# A nanobody against a Corynebacterium DUF3107 protein

The surface this nanobody covers spans a helix, the loop that follows it and an exposed strand edge. The target is a DUF3107 domain-containing protein from Corynebacterium, possibly just one domain of it.

Target sequence: MQIKIGFTHNTRELQITSEKTQDEVLDQVRSFLADTNPAGTLELEGLKGTRHIVLREHVAYVEVGSASQGTVGFL

Starting nanobody: QVQLQQSGGGLVQAGGSLRLSCAASGRTSSIYAMGWFRQAPGKEREFVGGINRSNGRTTYADSVRGRFTISRDDAKATVYLQMNSLKPEDTAVYYCATREITSVGGLVSSKRIWGQGTQVTVSS

This is the structural model for those sequences.
């Protein structure tokens, strides 16, 4: 399952292959993005035990899941 | 859309107190947290404190802990910043802020919403 993270000041995305379910990741991401404290971080595990850490204040969006869920068309 | 309207700033002597207000309007059901930031002349904007809407938990920057208190009135969709024991170093434009979360399918995004800013000046 693929996770894509877009940043507020960077056009390149961080792409992570996760073994977690879509629902698990979505719950984590929603809780993370809801807080106003800019110092907060999100840690996601990728393949082979890799870890990715991002700052809340840098994240613009997170796309989680498969093509079957589709992106709703406000882009 | 969410809009934030601020009030309550002004000039106060060192050691004094001031209370700022931030009233939210529009789609307030999409607000999960409210925060306060400040920006002094020539400095970067810094986080002052925040409140989680669901459980009321507050957090504060070290520079204001023990002097500033955040509270809320959910019926009015308003948060307050009570500033006590004010110092000249607290002089800044104060902003309230929130994040509006949009979640559609697998895409989750947030939009930071700012109030208009309120000048607070602390004279010695």
């Amino acid at each position: 399952m693929q996770i894509k993270i877009g940043f507020t000041h960077n056009t390149r995305e961080l792409q992570i292959t996760s073994e977690k379910t879509q629902d698990e990741v979505l719950d984590q991401v929603r809780s993370f993005l809801a807080d106003t404290n800019p110092a907060g971080t999100l840690e996601l595990e990728g393949l082979k035990g890799t870890r990715h850490i991002v700052l809340r204040e840098h994240v613009a969006y997170v796309e989680v899941g498969s093509a079957s869920q589709g992106t709703v068309g406000f882009l | 859309q969410v809009q934030l309207q601020q009030s309550g700033g002004g000039l106060v002597q060192a050691g004094g107190s001031l209370r700022l207000s931030c009233a939210a309007s529009g789609r307030t059901s999409s607000i999960y947290a409210m925060g306060w930031f400040r920006q002094a002349p020539g400095k970067e904007r810094e986080f002052v404190g925040g409140i989680n809407r669901s459980n009321g938990r507050t957090t504060y920057a070290d520079s204001v802990r023990g002097r500033f208190t955040i509270s809320r009135d959910d019926a009015k969709a308003t948060v307050y910043l009570q500033m006590n024991s004010l110092k000249p170093e607290d002089t800044a434009v104060y902003y309230c802020a929130t994040r509006e979360i949009t979640s559609v399918g697998g895409l989750v995004s947030s939009k930071r919403i700012w109030g208009q800013g309120t000048q607070v000046t602390v004279s010695s």

Initially, the binder's CDR3 pairs with the target strand at A60, V62 and V64 and leans on the helix, while binder framework residues F37 and F47 meet the loop. Numbering is sequential along each chain, not by an antibody scheme. All structures and changes in binding here come from computation, not experiment.

Each round mutates the reference, the best binder so far.

## CDR1 and the foot of the strand

Round 1. Binder G35 in CDR1 grazes target T36, and binder S110 pairs backbones with target A60. What does G35N/S110R do?

Prediction: It comes out behind the reference, with no reliable pose. Either larger side chain might crowd the interface.

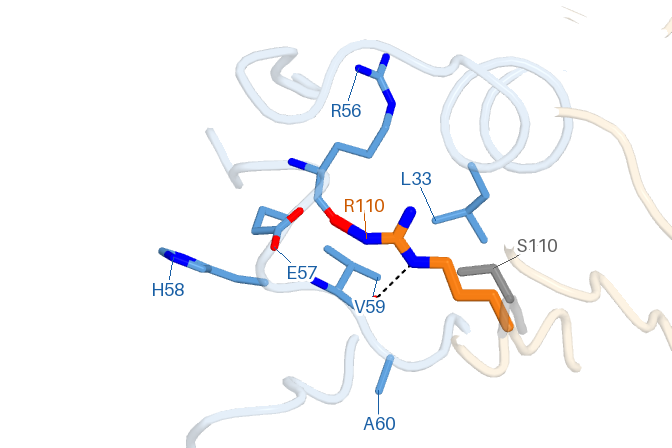
S110R near target L33, R56 and A60, with the old side chain gray, the new one orange and target residues blue. Here and below, any dashes link polar atoms that lie close in one sampled model; some don't hold up in repeat predictions, and the text doesn't count them.

Round 2. Binder A33 in CDR1 lightly brushes target A34, D35 and T36. How does A33V fare?

Prediction: It is predicted to bind worse, and its placement is uncertain. There may be little room beyond a methyl group here.

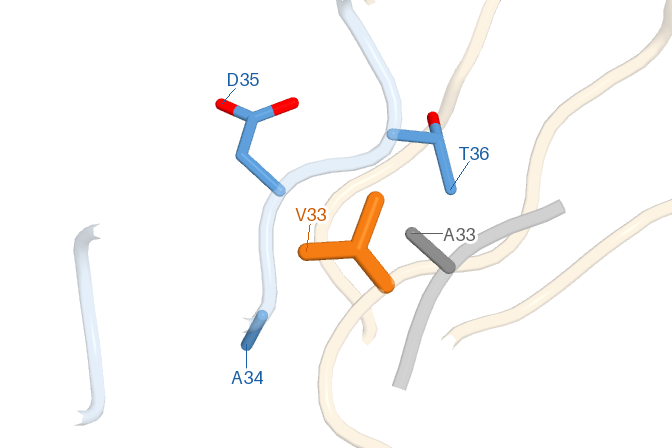
A33V beside target A34, D35 and T36.

Round 3. Binder Y32 in CDR1 rests against target A34. What about Y32W?

Prediction: The two designs come out about level, so the reference stays. Tryptophan keeps the same contact, suggesting that either ring serves.

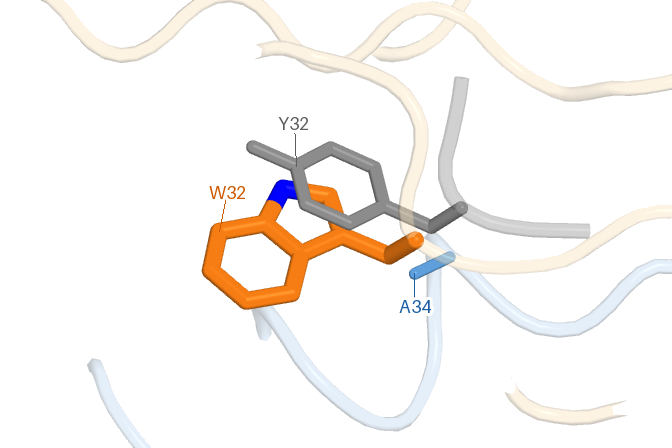
Y32W beside target A34.

## Along the strand edge

Round 4. In CDR3, binder G106 and V108 pair backbones with target V64 and V62, and V108 also touches target V29, R30 and L33. What follows from G106K/V108L?

Prediction: It is predicted to bind far better and becomes the reference. Both backbone pairings survive. K106 adds packing and a hydrogen bond to the backbone of target G65, while L108 reaches target L26. Elsewhere, binder R99 meets target A34 and D35, close to R56, and binder S103 loses its bond to target R30. Longer side chains plausibly fill out the strand pairing, though neither can be credited alone.

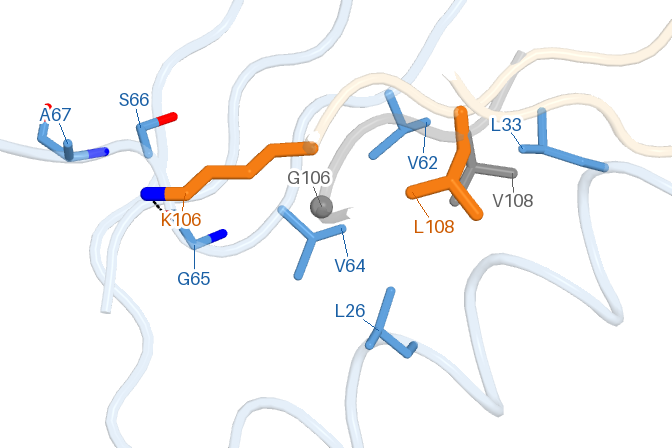
G106K/V108L with target L26, V62, V64 and G65.

Round 5. Binder N52 in CDR2 has no lasting target contact, and binder L107 lies against target Y61. How does N52M/L107R compare?

Prediction: This pair comes out ahead and is carried forward. M52 touches target S31. R107 keeps the Y61 contact and forms salt bridges with target E13 and E63. Matching that acidic patch is a likely benefit, but methionine may contribute too.

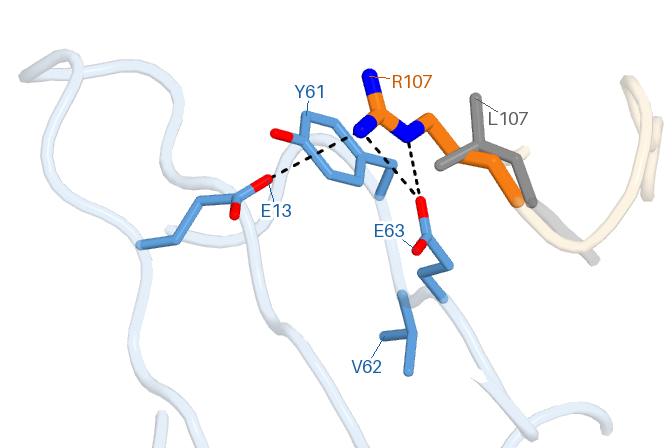
L107R with target E13, Y61 and E63.

## Across the helix, loop and strand

Round 6. Binder R99 in CDR3 touches target A34 and R56, placing two positive charges close together. What happens with R99I?

Prediction: The design falls far behind. I99 contacts target A34 and T36, while binder S110 loses a hydrogen bond to the backbone of target L33. Although the like-charge pairing is gone, a greasy side chain probably suits the exposed backbone here poorly.

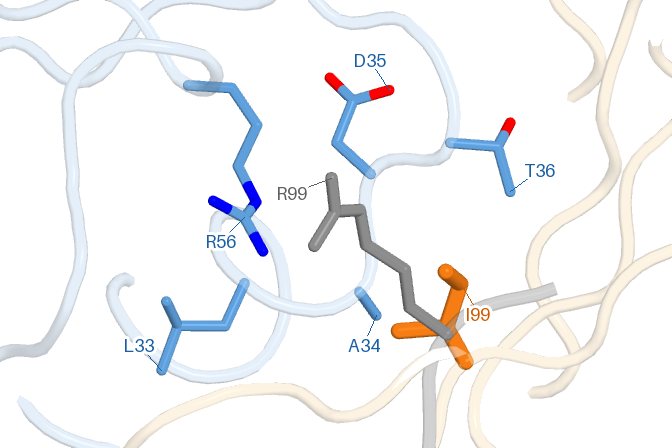
R99I among target A34, D35, T36 and R56.

Round 7. Binder G35 skims target T36, while binder L108 touches target L26 and pairs with V62. What is the effect of G35T/L108Y?

Prediction: It is predicted to bind much worse. Y108 keeps leucine's contacts and T35 presses on target T36, but binder F47 loses touch with T36. Crowding at either site is possible.

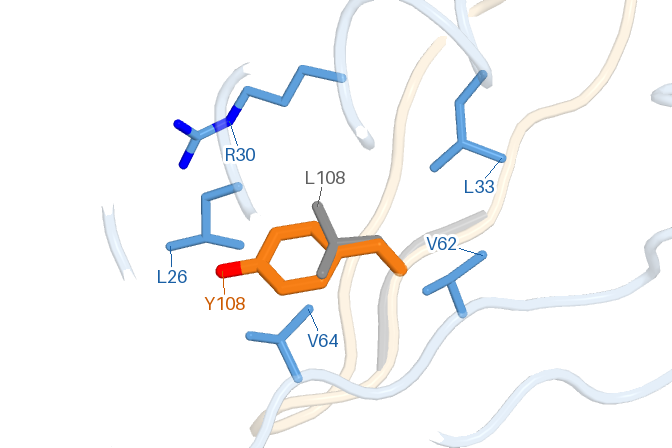
L108Y among target L26, R30, L33 and V62.

Round 8. Binder A33 brushes target A34 and T36, and binder R107 engages target E13, E63 and Y61. Where does A33F/R107S land?

Prediction: It lands far behind, without a dependable pose. Phenylalanine may not fit where valine already struggled, and serine cannot form salt bridges.

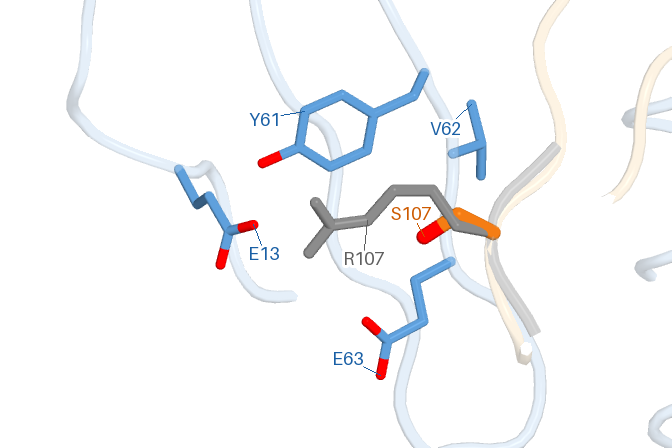
R107S facing target E13, Y61 and E63.

Round 9. Binder A33 still sits by target A34 and T36. Binder S110 now nestles against target L33, hydrogen-bonding to its backbone and to target R56. What does A33V/S110M do?

Prediction: Much worse binding is predicted, and the pose is unresolved. A33V was already unfavorable alone, and methionine lacks serine's hydrogen-bonding hydroxyl.

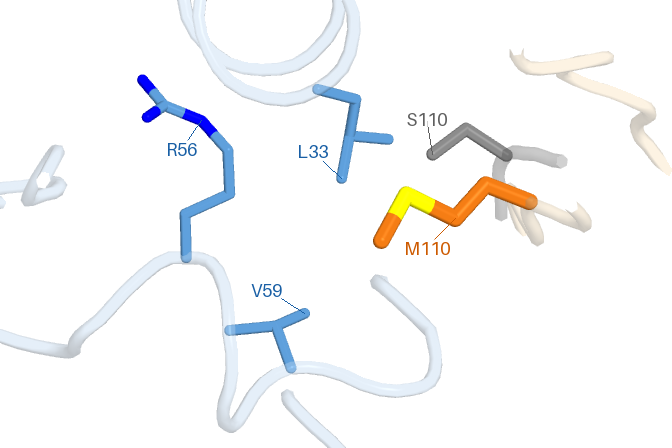
S110M near target L33, R56 and V59.

Round 10. Binder R107 and S109 both touch target Y61, with R107 also bridging to target E13 and E63. How does R107W/S109F fare?

Prediction: It trails by a wide margin, with no trustworthy placement. The rings remove the charge match and may crowd target Y61.

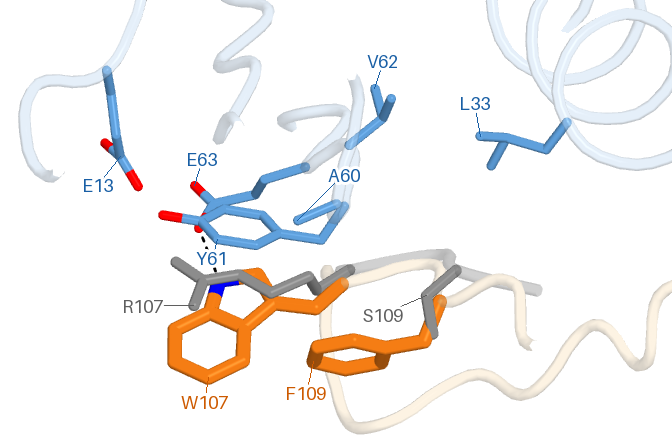
R107W/S109F around target E13, Y61 and E63.

Round 11. Binder R99 touches target A34 and R56, and binder K106 bonds to the backbone of target V64 and G65. What comes of R99W/K106L?

Prediction: The pair is predicted to bind far worse. W99 contacts target A34 and T36, as isoleucine did, and binder S110 again loses its bond to target L33. L106 keeps the V64 pairing but trades G65 for packing against target E63. Lost hydrogen bonds may explain the drop.

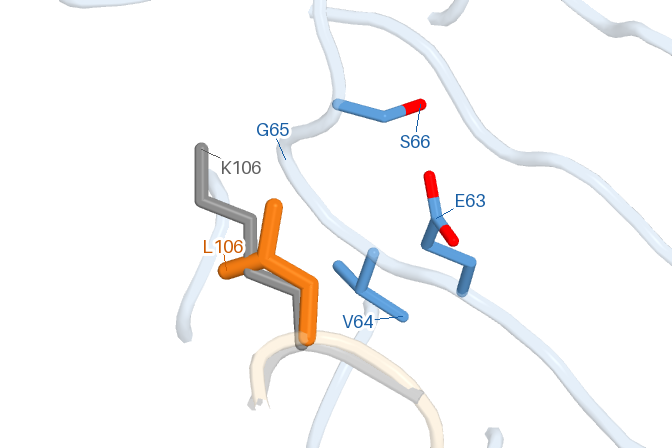
K106L along target E63, V64 and G65.

Round 12. Binder G50 in CDR2 only just reaches target T36. What about G50H?

Prediction: It comes out far behind, even though H50 hydrogen-bonds to target D35 and T36. The contacts do not explain this, but a ring may be costly to fit into glycine's space.

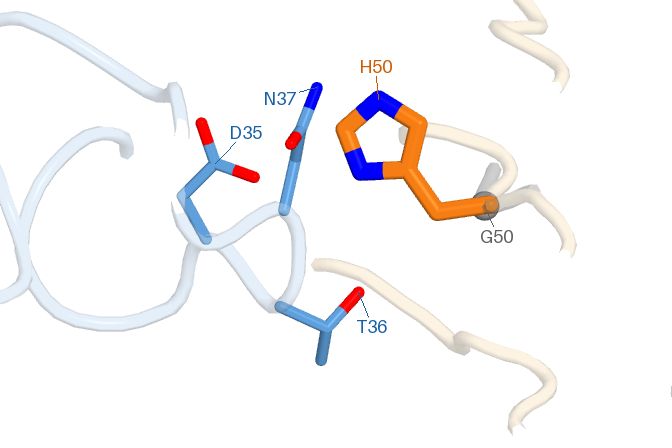
G50H beside target D35, T36 and N37.

Round 13. Binder K106 holds target V64 and G65, and binder R107 holds target E13, E63 and Y61. What does K106V/R107L bring?

Prediction: Binding is predicted to be much worse, and no clear pose emerges. Removing both positive charges beside an acidic patch is a plausible cause.

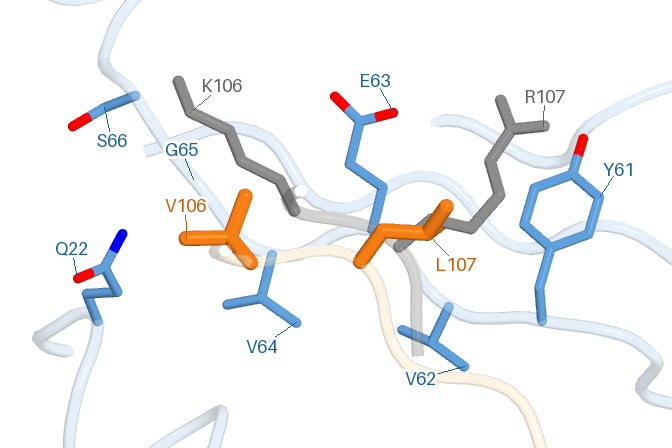
K106V/R107L along target Y61, E63, V64 and G65.

## Where the helix meets the loop

Round 14. Binder R99 still lies against target A34 and the like-charged R56. How does R99N compare?

Prediction: It is predicted to bind better and becomes the reference. N99 keeps the A34 contact and hydrogen-bonds to the backbone of target L33 and D35, while binder M52 now touches target D35. A small, neutral amide seems to satisfy this backbone without repelling target R56.

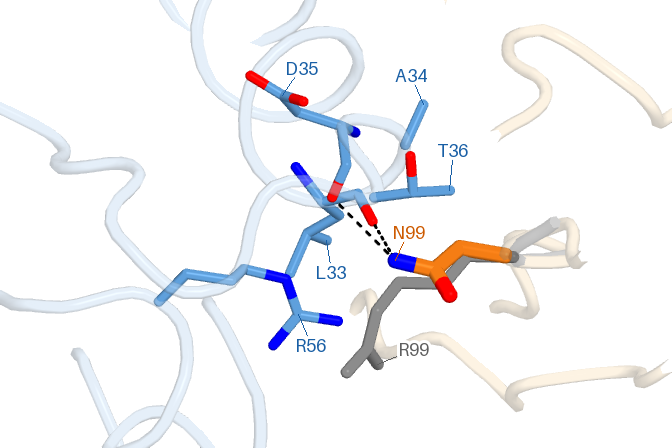
R99N with target L33, A34, D35 and R56.

Round 15. Binder I101 in CDR3 sits against target R30, L33 and A34. What happens with I101Y?

Prediction: The mutant comes out behind. Y101 retains only target R30, suggesting that a branched aliphatic side chain fits this helix face better than a flat ring.

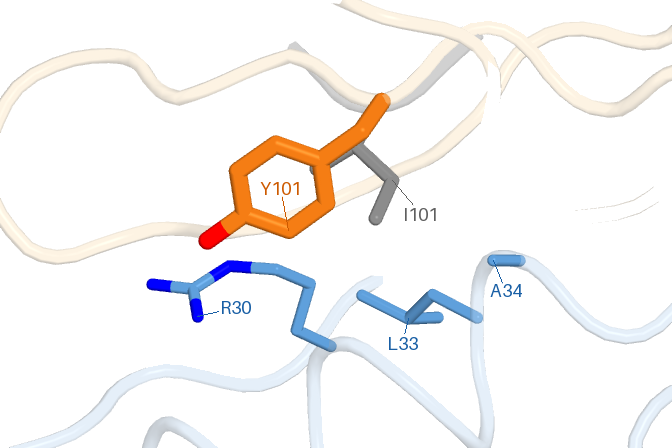
I101Y against target R30, L33 and A34.

Round 16. Binder M34 in CDR1 grazes target T36, and binder N99 touches target A34 and bonds to the backbone of L33 and D35. What is the effect of M34Y/N99F?

Prediction: It drops far behind. Y34 still hardly reaches the target. F99 rests on target T36 without those hydrogen bonds, and binder F37, M52 and L108 lose contacts. This fits a polar preference at 99, though M34Y may share the cost.

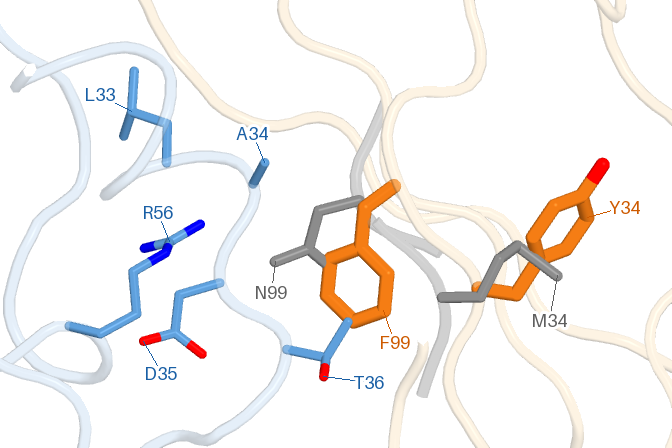
M34Y/N99F near target L33, A34, D35 and T36.

Round 17. Binder A97, at the base of CDR3, brushes target T36. How does A97L fare?

Prediction: Predicted binding is essentially unchanged, and alanine stays. L97 packs against target T36, and binder N99 gains a bond to the backbone of target A34. There seems to be room here, but little reward for filling it.

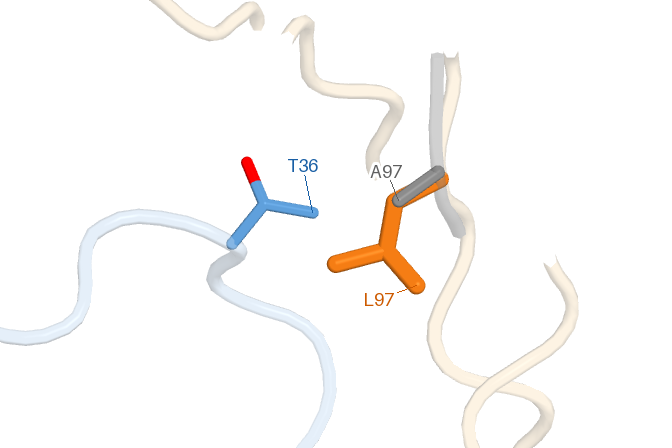
A97L beside target T36.

Round 18. Binder G35 skims target T36, and binder S109 touches target Y61. What follows from G35I/S109A?

Prediction: It is predicted to bind far worse. A109 keeps the Y61 contact and I35 presses on target T36. However, binder F37 and F47 lose loop contacts, and N99 loses its bond to target D35. Isoleucine may displace the loop, although S109A is not tested alone.

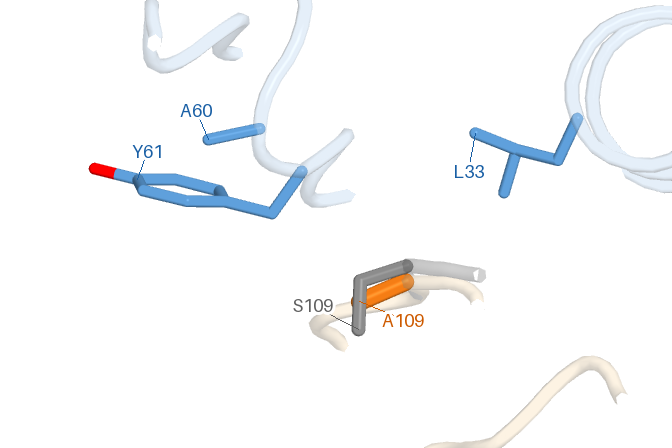
S109A near target L33, A60 and Y61.

Round 19. In CDR3, binder T98 grazes target T36, and binder R112 hydrogen-bonds to that residue's backbone. What does T98S/R112Q do?

Prediction: The pair comes out behind. S98 remains marginal, and Q112 makes no persistent contact, so the lost hydrogen bond is the likelier cause.

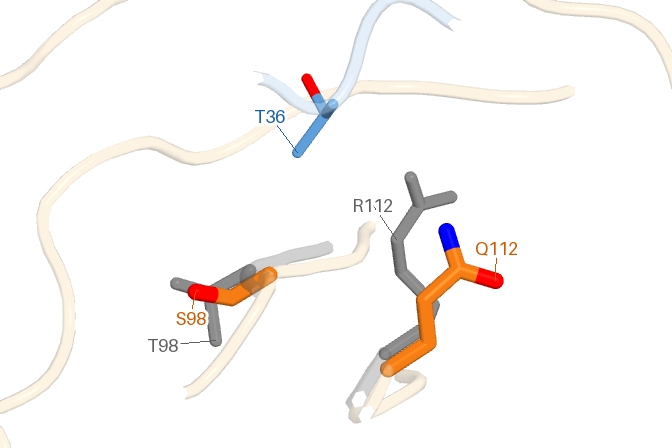
T98S/R112Q near target T36.

## What the target wants from a binder

The best design is the reference from round 14, carrying N52M/R99N/G106K/L107R/V108L. It is predicted to bind far better than the starting nanobody, with a confidently modelled interface.

Final nanobody: QVQLQQSGGGLVQAGGSLRLSCAASGRTSSIYAMGWFRQAPGKEREFVGGIMRSNGRTTYADSVRGRFTISRDDAKATVYLQMNSLKPEDTAVYYCATNEITSVGKRLSSKRIWGQGTQVTVSS

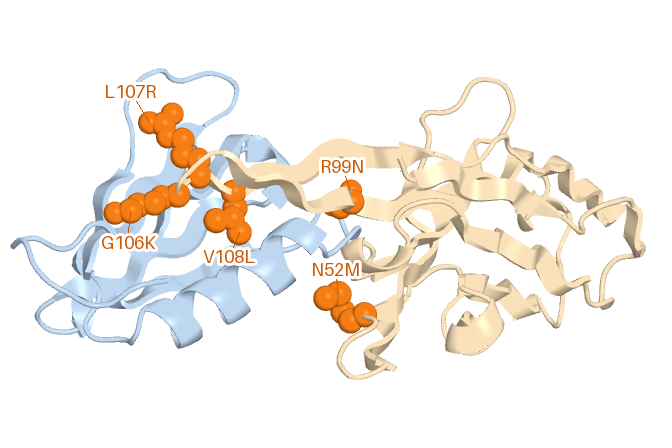
The final complex, with the target pale blue, the binder pale orange and side chains that differ from the start as orange spheres.

The predictions favor a CDR3 that pairs with target V62 and V64, with binder K106 reaching target G65, R107 facing the acidic E13 and E63, and L108 against L26. These mutations arrived in pairs, so their individual shares remain uncertain.

At the target helix's end, they favor a small, neutral, polar binder residue at 99, aliphatic I101 and a hydrogen-bonding S110. Binder F37, F47, M52 and R112 hold the loop, and either tyrosine or tryptophan serves at binder position 32.

They disfavor hydrophobic residues at binder position 99, a large ring at 101 and extra bulk at 33 or 50. Every design that replaced binder G35 or R107 also fell behind, though always alongside another mutation. Around target T36, leaving space appears more useful than adding contacts.